Refining a nanobody against a Bacteroidota polyketide cyclase family protein

Methionine is the signature residue of this binding site. Its flexible, nonpolar side chain recurs along a helical surface and in the neighboring loops of the target, a Bacteroidota protein of the polyketide cyclase / dehydrase and lipid transport family. All structures and binding outcomes here are computed predictions, not laboratory measurements.

The target sequence, possibly a single domain: MKIEKEITINKNIESAWKVLGHEFTDVYKWASAVNHSEGKGNGFNGATCSERGCNIAGMGKTNEKLIEFSNDKHLLSYIVPEGMPSMIKRATNTWQLTSFGADKAKLNMVMNFTFGGIMGTIMQPMMKMIMSKMGNQMVEEFKYYVENGEAHPRKIKAMKKHKHA

The starting nanobody: QVQLQESGGGVVGPGGSLRLACAFSGRIFGLSVVAWFRQTPGEERDFVAAILWKDGYAAYGDFVEGRFTITRDNAKNTVNLQMNFLKPEDTADYYCAALLRLSGTQKALYWGQGTQVTVSS

Predicted complex (target, then binder):
């Protein structure tokens, strides 16, 4: 199952890459789905970590392992070895920025899921709808954060809900 | 540990309504997603509706076409499926499922026993 999202960012590619790549471990600052995130392990290719642990709002914890990081390509990719339901055998996410003029960038995000067994077949339609919603929200929130320097209203609301819950 | 009990199935005429309930008991800590599926003999289970436990976001299978509504009641530890404008093709066994976050990164999926819905023509 493949989910692909694309959005135009009205900022130069290096400003966007600062948030996506250099501040990879700070995803909790802008993604409404992420209550907490932290990096661990030794970085490679300019990354500051090899793994990222996330606390996903209402869904529990994940561990993400970087499998590709490139400052030159403005690209990162990770696999989620821990935190997926057992019918999801493999989950990867790839983010890439490309320049779209001096003050614009294009973000492409590709999620790939491999399902296993009859339970994987049964659950795939539900998981597609949930993951597509999360993907849409993440690229919108990333764009907002890069362009405005502050969290999207959806993230602000999520932070208030988390603190009071 | 968690127990799921469906109720509210029965026989109804075309255009009728039924309200299914899924009640949770036992170790209910960590509910993440609650969903309804349906199954006819010889077929795989089909996705009907899901609700995120924390925020109440709901998603529906395409065949629902606005006829069903999934809701949660945190106080009663229940999820309900209101089914309106029922058609003969809605005849199936209806199952609730719950995805729970356990400890650390572990997740587990639990199923109820099912409740029969029959829409007689």
């Amino acid at each position: 199952m493949k989910i692909e999202k694309e959005i135009t960012i009205n900022k130069n590619i290096e400003s966007a890459w600062k948030v996506l790549g250099h501040e990879f471990t700070d995803v909790y600052k802008w993604a409404s789905a992420v209550n907490h995130s932290e990096g661990k392990g030794n970085g490679f290719n300019g990354a500051t970590c090899s793994e990222r642990g996330c606390n996903i709002a209402g869904m529990g914890k994940t561990n993400e392992k970087l499998i590709e990081f490139s400052n030159d390509k403005h690209l990162l990719s990770y696999i989620v070895p821990e935190g997926m339901p057992s019918m999801i055998k493999r989950a990867t996410n790839t983010w890439q920025l490309t320049s779209f003029g001096a003050d614009k960038a294009k973000l492409n995000m590709v999620m790939n899921f491999t399902f296993g067994g009859i339970m994987g077949t049964i659950m795939q339609p539900m998981m597609k709808m949930i993951m597509s919603k999360m993907g849409n929200q993440m690229v919108e929130e990333f764009k907002y954060y890069v362009e405005n320097g502050e969290a999207h209203p959806r993230k602000i609301k999520a932070m208030k809900k988390h603190k009071h819950a | 540990q968690v127990q799921l009990q469906e109720s509210g199935g029965g026989v109804v005429g075309p255009g009728g309504s039924l309200r299914l309930a899924c009640a949770f008991s036992g170790r209910i800590f960590g509910l993440s997603v609650v969903a309804w599926f349906r199954q006819t003999p010889g077929e795989e289970r089909d996705f009907v509706a899901a609700i995120l436990w924390k925020d109440g976001y709901a998603a529906y299978g395409d065949f629902v076409e606005g006829r069903f509504t999934i809701t949660r009641d945190n106080a009663k530890n229940t999820v309900n499926l209101q089914m309106n404008f029922l058609k003969p093709e809605d005849t199936a066994d209806y199952y609730c499922a719950a995805l729970l976050r356990l400890s650390g990164t572990q997740k587990a999926l639990y199923w109820g026993q099912g409740t029969q819905v029959t829409v007689s023509s």

Numbering runs sequentially along each chain and follows no antibody scheme. At the start, the binder's framework residues F37, R45, F47 and W111 cover the target's helical M119, I122, M123, M126 and M129. The binding loops CDR1 and CDR3 make hydrogen bonds to target backbone at G58, K61 and G83, while CDR2 reaches target I130 and K133. Each candidate mutates the best design so far and is compared with it.

In the L99K/L109Y candidate, predicted binding is far weaker than in the starting design. Originally, binder L99 rests on target P85, and binder L109 on target M119 and M123. The candidate has no reliable modelled position, so its contacts are unknown. Burying a charge or a hydroxyl in these nonpolar surroundings may be costly, but neither mutation can be singled out.

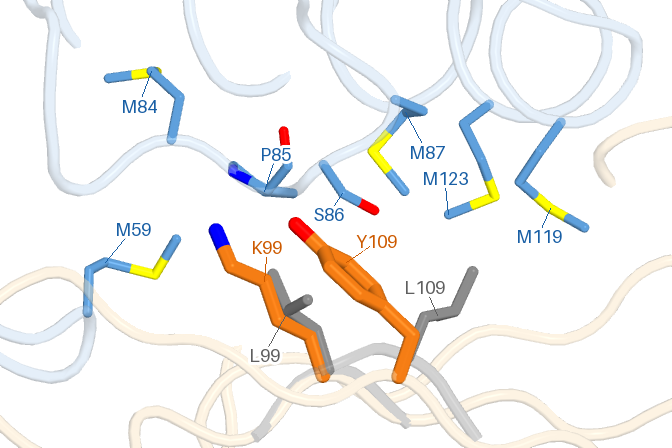
L99K/L109Y laid onto the earlier pose, with old side chains in gray, new ones in orange, and target residues including P85, M119 and M123 in blue. In every panel, a dashed line is a polar contact in that particular model; the text goes by what most predictions agree on, which may be fewer bonds.

If we introduce L109F, we see tighter predicted binding. The leucine touches target M119 and M123, whereas the phenylalanine lies against M87, M123 and M126. A larger nonpolar ring plausibly fits better among these methionines, outweighing the contacts lost between binder V33 and target M126 and between binder T105 and target T62. L109F is carried forward.

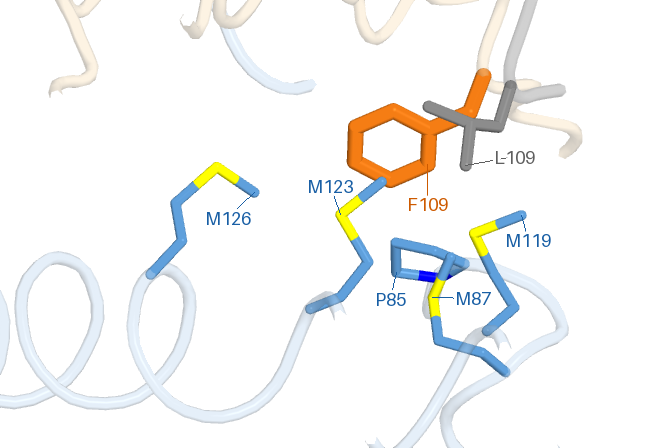
L109F among target M87, M119, M123 and M126.

We evaluate G104L/F109Y, and this candidate is predicted to bind far more weakly than the best design so far. Binder G104 only grazes target K61, and binder F109 sits among the methionines. With both changed, no trustworthy complex emerges. CDR3 may need glycine's flexibility, or the methionines may accommodate a hydroxyl poorly.

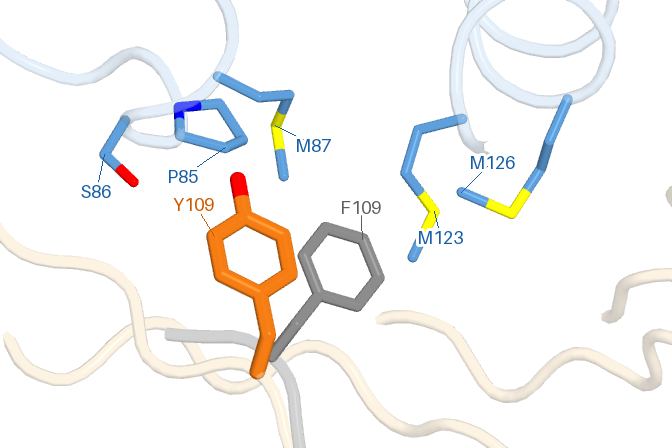
F109Y laid onto the earlier pose, near target M87, M123 and M126.

When D55L/K107L is introduced, predicted binding declines sharply. Beforehand, binder D55 forms a salt bridge with target K133, and binder K107 hydrogen-bonds to the target backbone at M59, K61 and G83. The candidate cannot be placed with confidence, but leucine side chains can make neither interaction, which is a likely explanation.

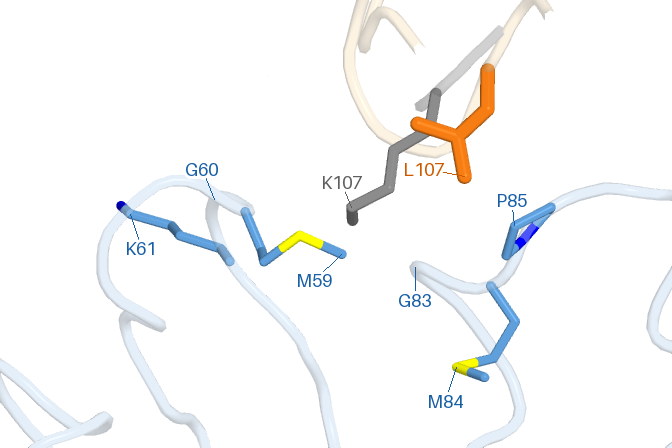
K107L beside target M59, K61 and G83.

For A35K/L52I, the computed verdict is strongly detrimental. Binder A35 lies just within reach of target M126, and binder L52 leans on target I130. The new arrangement is too uncertain to read. A long, charged lysine may not fit beside the methionine, and isoleucine's branching may disturb the fit in CDR2.

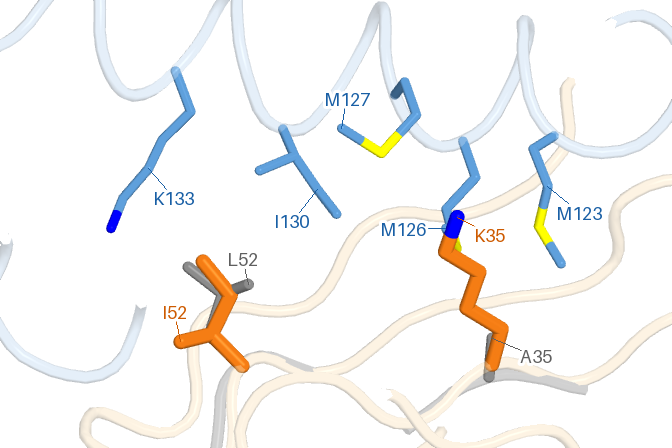
A35K/L52I laid onto the earlier pose, near target M126 and I130.

In the V33L/K54Y candidate, predicted binding is stronger than in the best design so far. In CDR1, position 33 trades target M59 and I130 for M126. In CDR2, Y54 keeps the lysine's contacts with target A57 and G58, and its backbone gains a hydrogen bond to target K161. Binder F109 also picks up target P85, while binder T105 leaves target G83. The gain could reflect leucine's longer reach, the removal of a positive charge near target lysines, or both. The two mutations are carried forward with L109F.

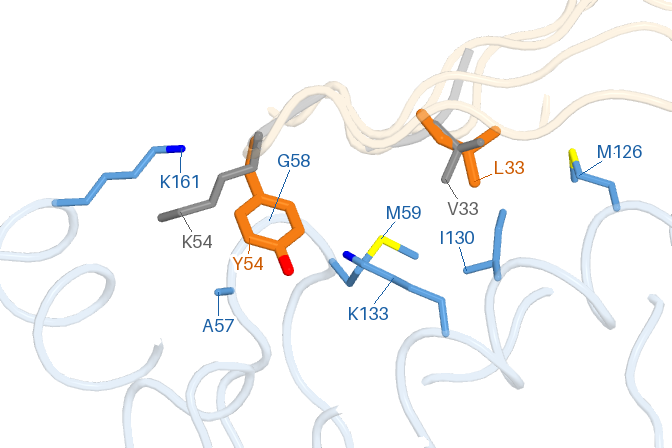
V33L/K54Y with target A57, G58, M126 and K161.

If we introduce Y57H, the prediction is looser binding. The binder's tyrosine lies against target K133. Histidine keeps that contact and adds a hydrogen bond to it, and binder L33 gains target I130, so the contacts do not explain the loss. An extra hydrogen bond is no guarantee of improvement.

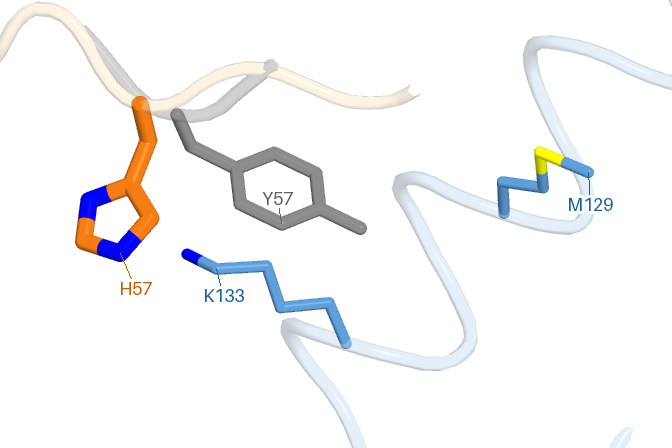
Y57H next to target M129 and K133.

We evaluate S32R/T105S, and this candidate is expected to bind far more weakly. Arginine preserves the serine's hydrogen bond to the backbone of target G58, while binder S105 gives up the threonine's contact with target K61 and its hydrogen bond to target E82. Binder R101 and K107 also lose their bonds to target backbone at G58 and K61, respectively. The damage seems to spread through neighboring hydrogen bonds.

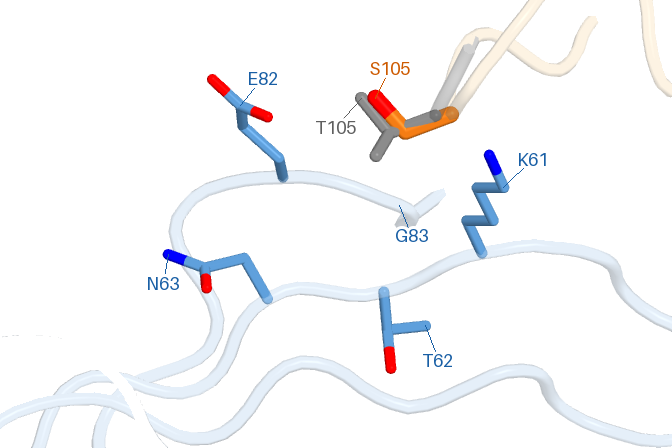
T105S near target K61, E82 and G83.

When K107Y is introduced, modelled binding declines. Tyrosine settles against target M59 and P85 and hydrogen-bonds to the backbone of G60, replacing the lysine's bonds to M59, K61 and G83. Binder R101 also loses hold of target G58 and M59. Lysine's charged tip can serve several backbone carbonyls at once, which a single hydroxyl probably cannot match.

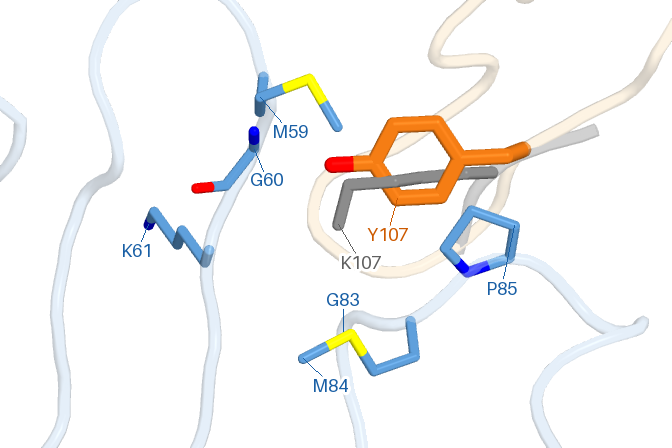
K107Y with target M59, G60, K61 and P85.

For Y57R, the predicted effect is strongly detrimental. Arginine leaves target K133, where the tyrosine rests, and hydrogen-bonds to target Q137. The binder's D55 salt bridge disappears, as do the contacts of binder L52 and A59 with target I130 and M129, and binder R72 comes close to the like-charged target K161. Added positive charge may be pushing CDR2 off this helix.

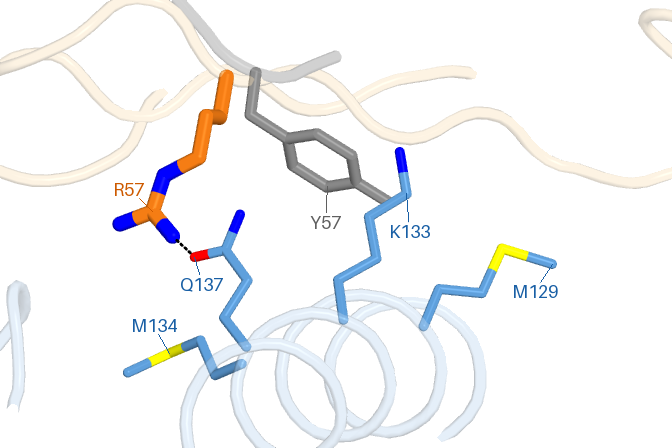
Y57R near target M129, K133 and Q137.

In the S32Y candidate, computed binding is weaker than in the best design so far. The ring touches target G58 and M59 but lacks the serine's hydrogen bond to the G58 backbone. Binder Y54 and R101 lose contact with that glycine too, suggesting that a bulky residue here crowds its neighbors away.

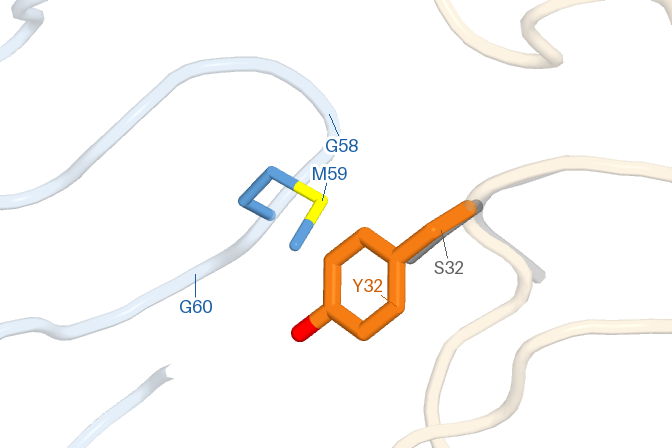
S32Y beside target G58, M59 and G60.

If we introduce Y57E/L99F, we see much looser predicted binding. Locally both look attractive: binder E57 forms a salt bridge with target K133, and position 99 extends from target P85 to M87, M123 and M126. Yet the binder loses the D55 salt bridge, the S32 hydrogen bond and the L52 contact with target I130. Glutamate may merely compete for the same lysine, and the larger ring may shift the interface.

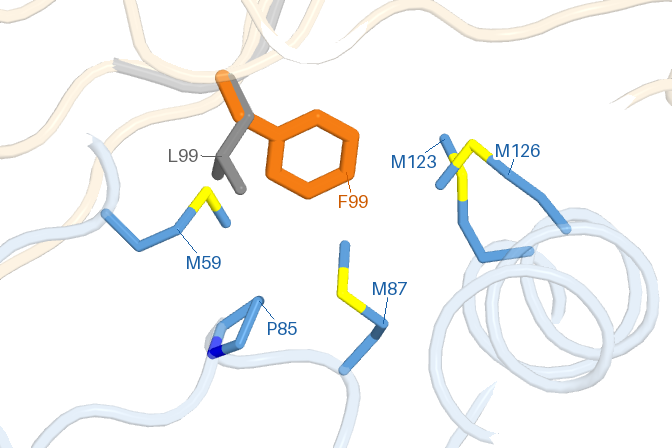
L99F among target P85, M87, M123 and M126.

We evaluate Y54Q, and this candidate is predicted to bind about as strongly as the best design so far. Glutamine keeps target G58 but loses A57 and the hydrogen bond to K161, while binder L33 gains target I130. Neither the ring nor that bond appears essential, so the earlier gain may owe more to V33L or to removing the lysine. The binder retains Y54.

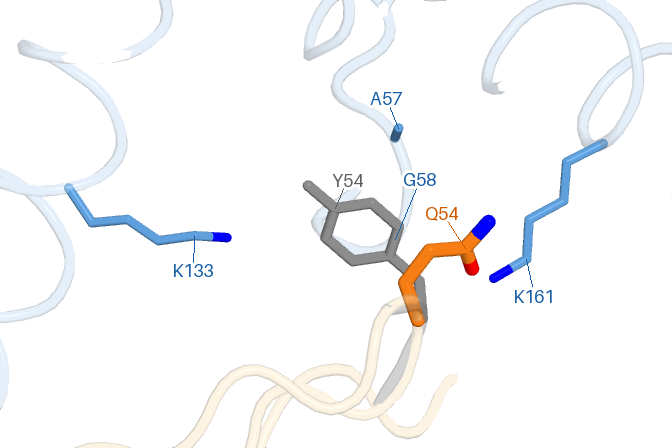
Y54Q with target A57, G58 and K161.

When R101K/F109Y is introduced, predicted binding declines. Lysine still lies along target G58, M59 and G60, but without the arginine's hydrogen bond to G58. Tyrosine touches target M119 in place of the phenylalanine's P85, M87, M123 and M126, and binder R72 again nears target K161. Either mutation could be responsible, however conservative each looks.

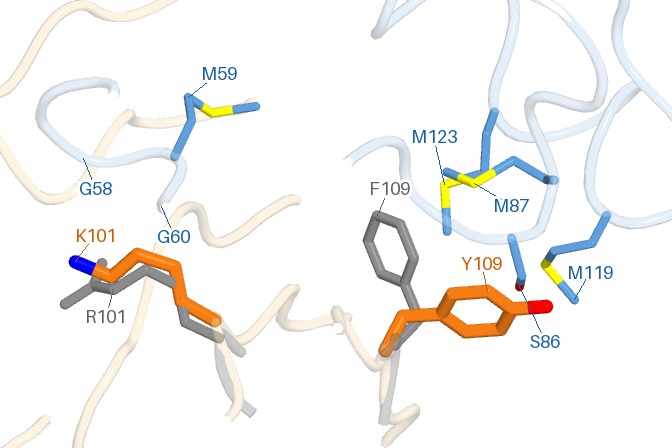
R101K/F109Y with target G58, M59, M119 and M123.

For K107G, the computed verdict is detrimental. Glycine merely brushes target S86, and the lysine's hydrogen bonds are gone. Binder R101 leaves target G58 and gains a bond to the M59 backbone and a contact with G83, apparently too little to compensate. Since both a ring and a missing side chain fall short, lysine's chemistry seems to matter here.

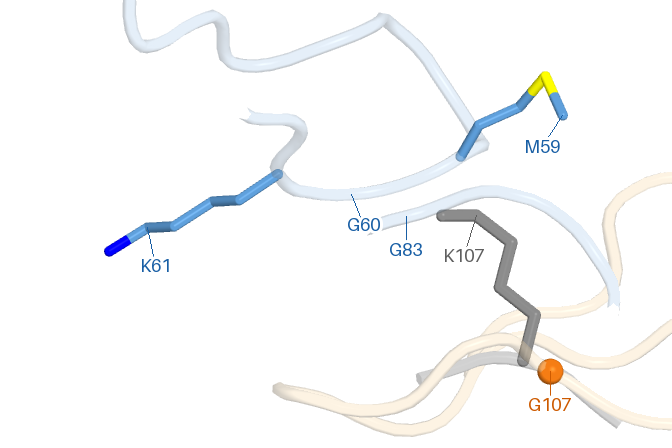
K107G near target M59, K61 and G83.

In the A58T/T105S candidate, predicted binding is about as strong as in the best design so far, and neither mutation is kept. Binder position 58 makes no lasting target contact either way. Binder S105 only skims target K61, E82 and G83, so the threonine's hydrogen bond to E82 looks dispensable. This points to S32R as the likelier cause of the S32R/T105S loss.

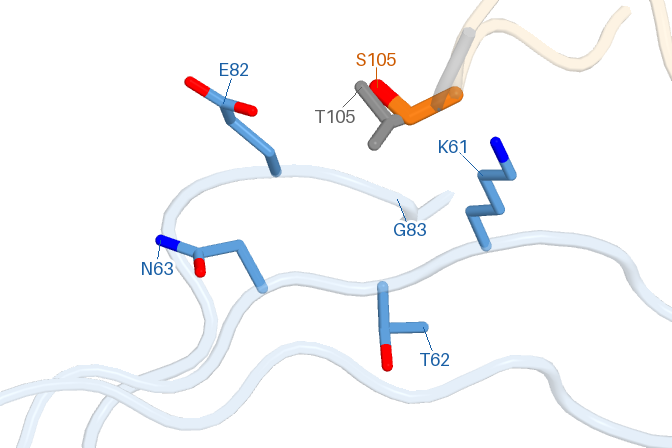
T105S beside target K61, E82 and G83.

If we introduce S32L/D55S, we see looser modelled binding. Leucine keeps target M59 but drops the hydrogen bond to G58, and binder R101 loses its hold on both. Binder S55 exchanges the salt bridge with target K133 for a glancing touch on K161. Each mutation removes a polar interaction, so both may contribute.

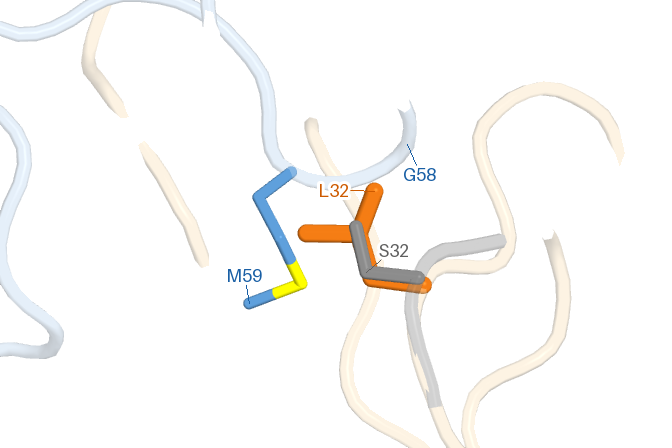
S32L next to target G58 and M59.

The best design overall is V33L/K54Y/L109F, which has a confidently modelled interface and is predicted to bind better than the start.

Its sequence: QVQLQESGGGVVGPGGSLRLACAFSGRIFGLSLVAWFRQTPGEERDFVAAILWYDGYAAYGDFVEGRFTITRDNAKNTVNLQMNFLKPEDTADYYCAALLRLSGTQKAFYWGQGTQVTVSS

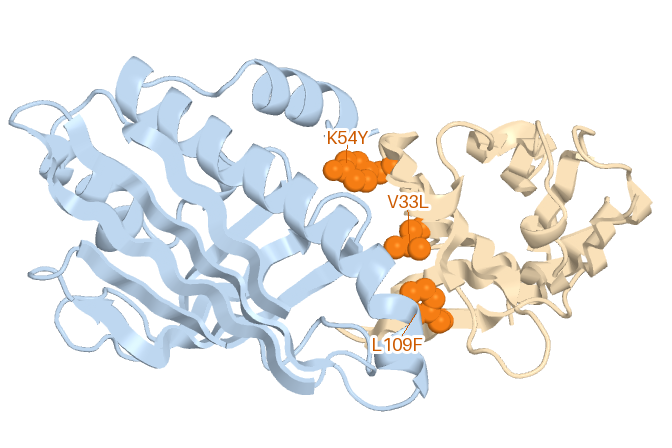
The whole final complex, with the target in pale blue, the binder in pale orange and the V33L/K54Y/L109F side chains as orange spheres.

The predictions favor a binder that covers the target's methionines with nonpolar side chains. Phenylalanine at binder position 109 is the one improvement shown in isolation. It works alongside leucines at 33, 52 and 99 and the framework aromatics F37, F47 and W111, which no candidate tests. Every candidate with tyrosine at 109, lysine at 35, or lysine or phenylalanine at 99 fares worse, though each carries a second mutation.

Along the target backbone at G58 to K61 and G83, the predictions favor well-placed hydrogen bond donors on the binder: a small serine at 32, arginine at 101 and lysine at 107. Beside target K133, they favor binder aspartate at 55 and tyrosine at 57, while positions 54, 58 and 105 appear more tolerant. They argue against bulk at 32, positive charge at 57, and new contacts that come at the expense of the hydrogen bonds to target G58.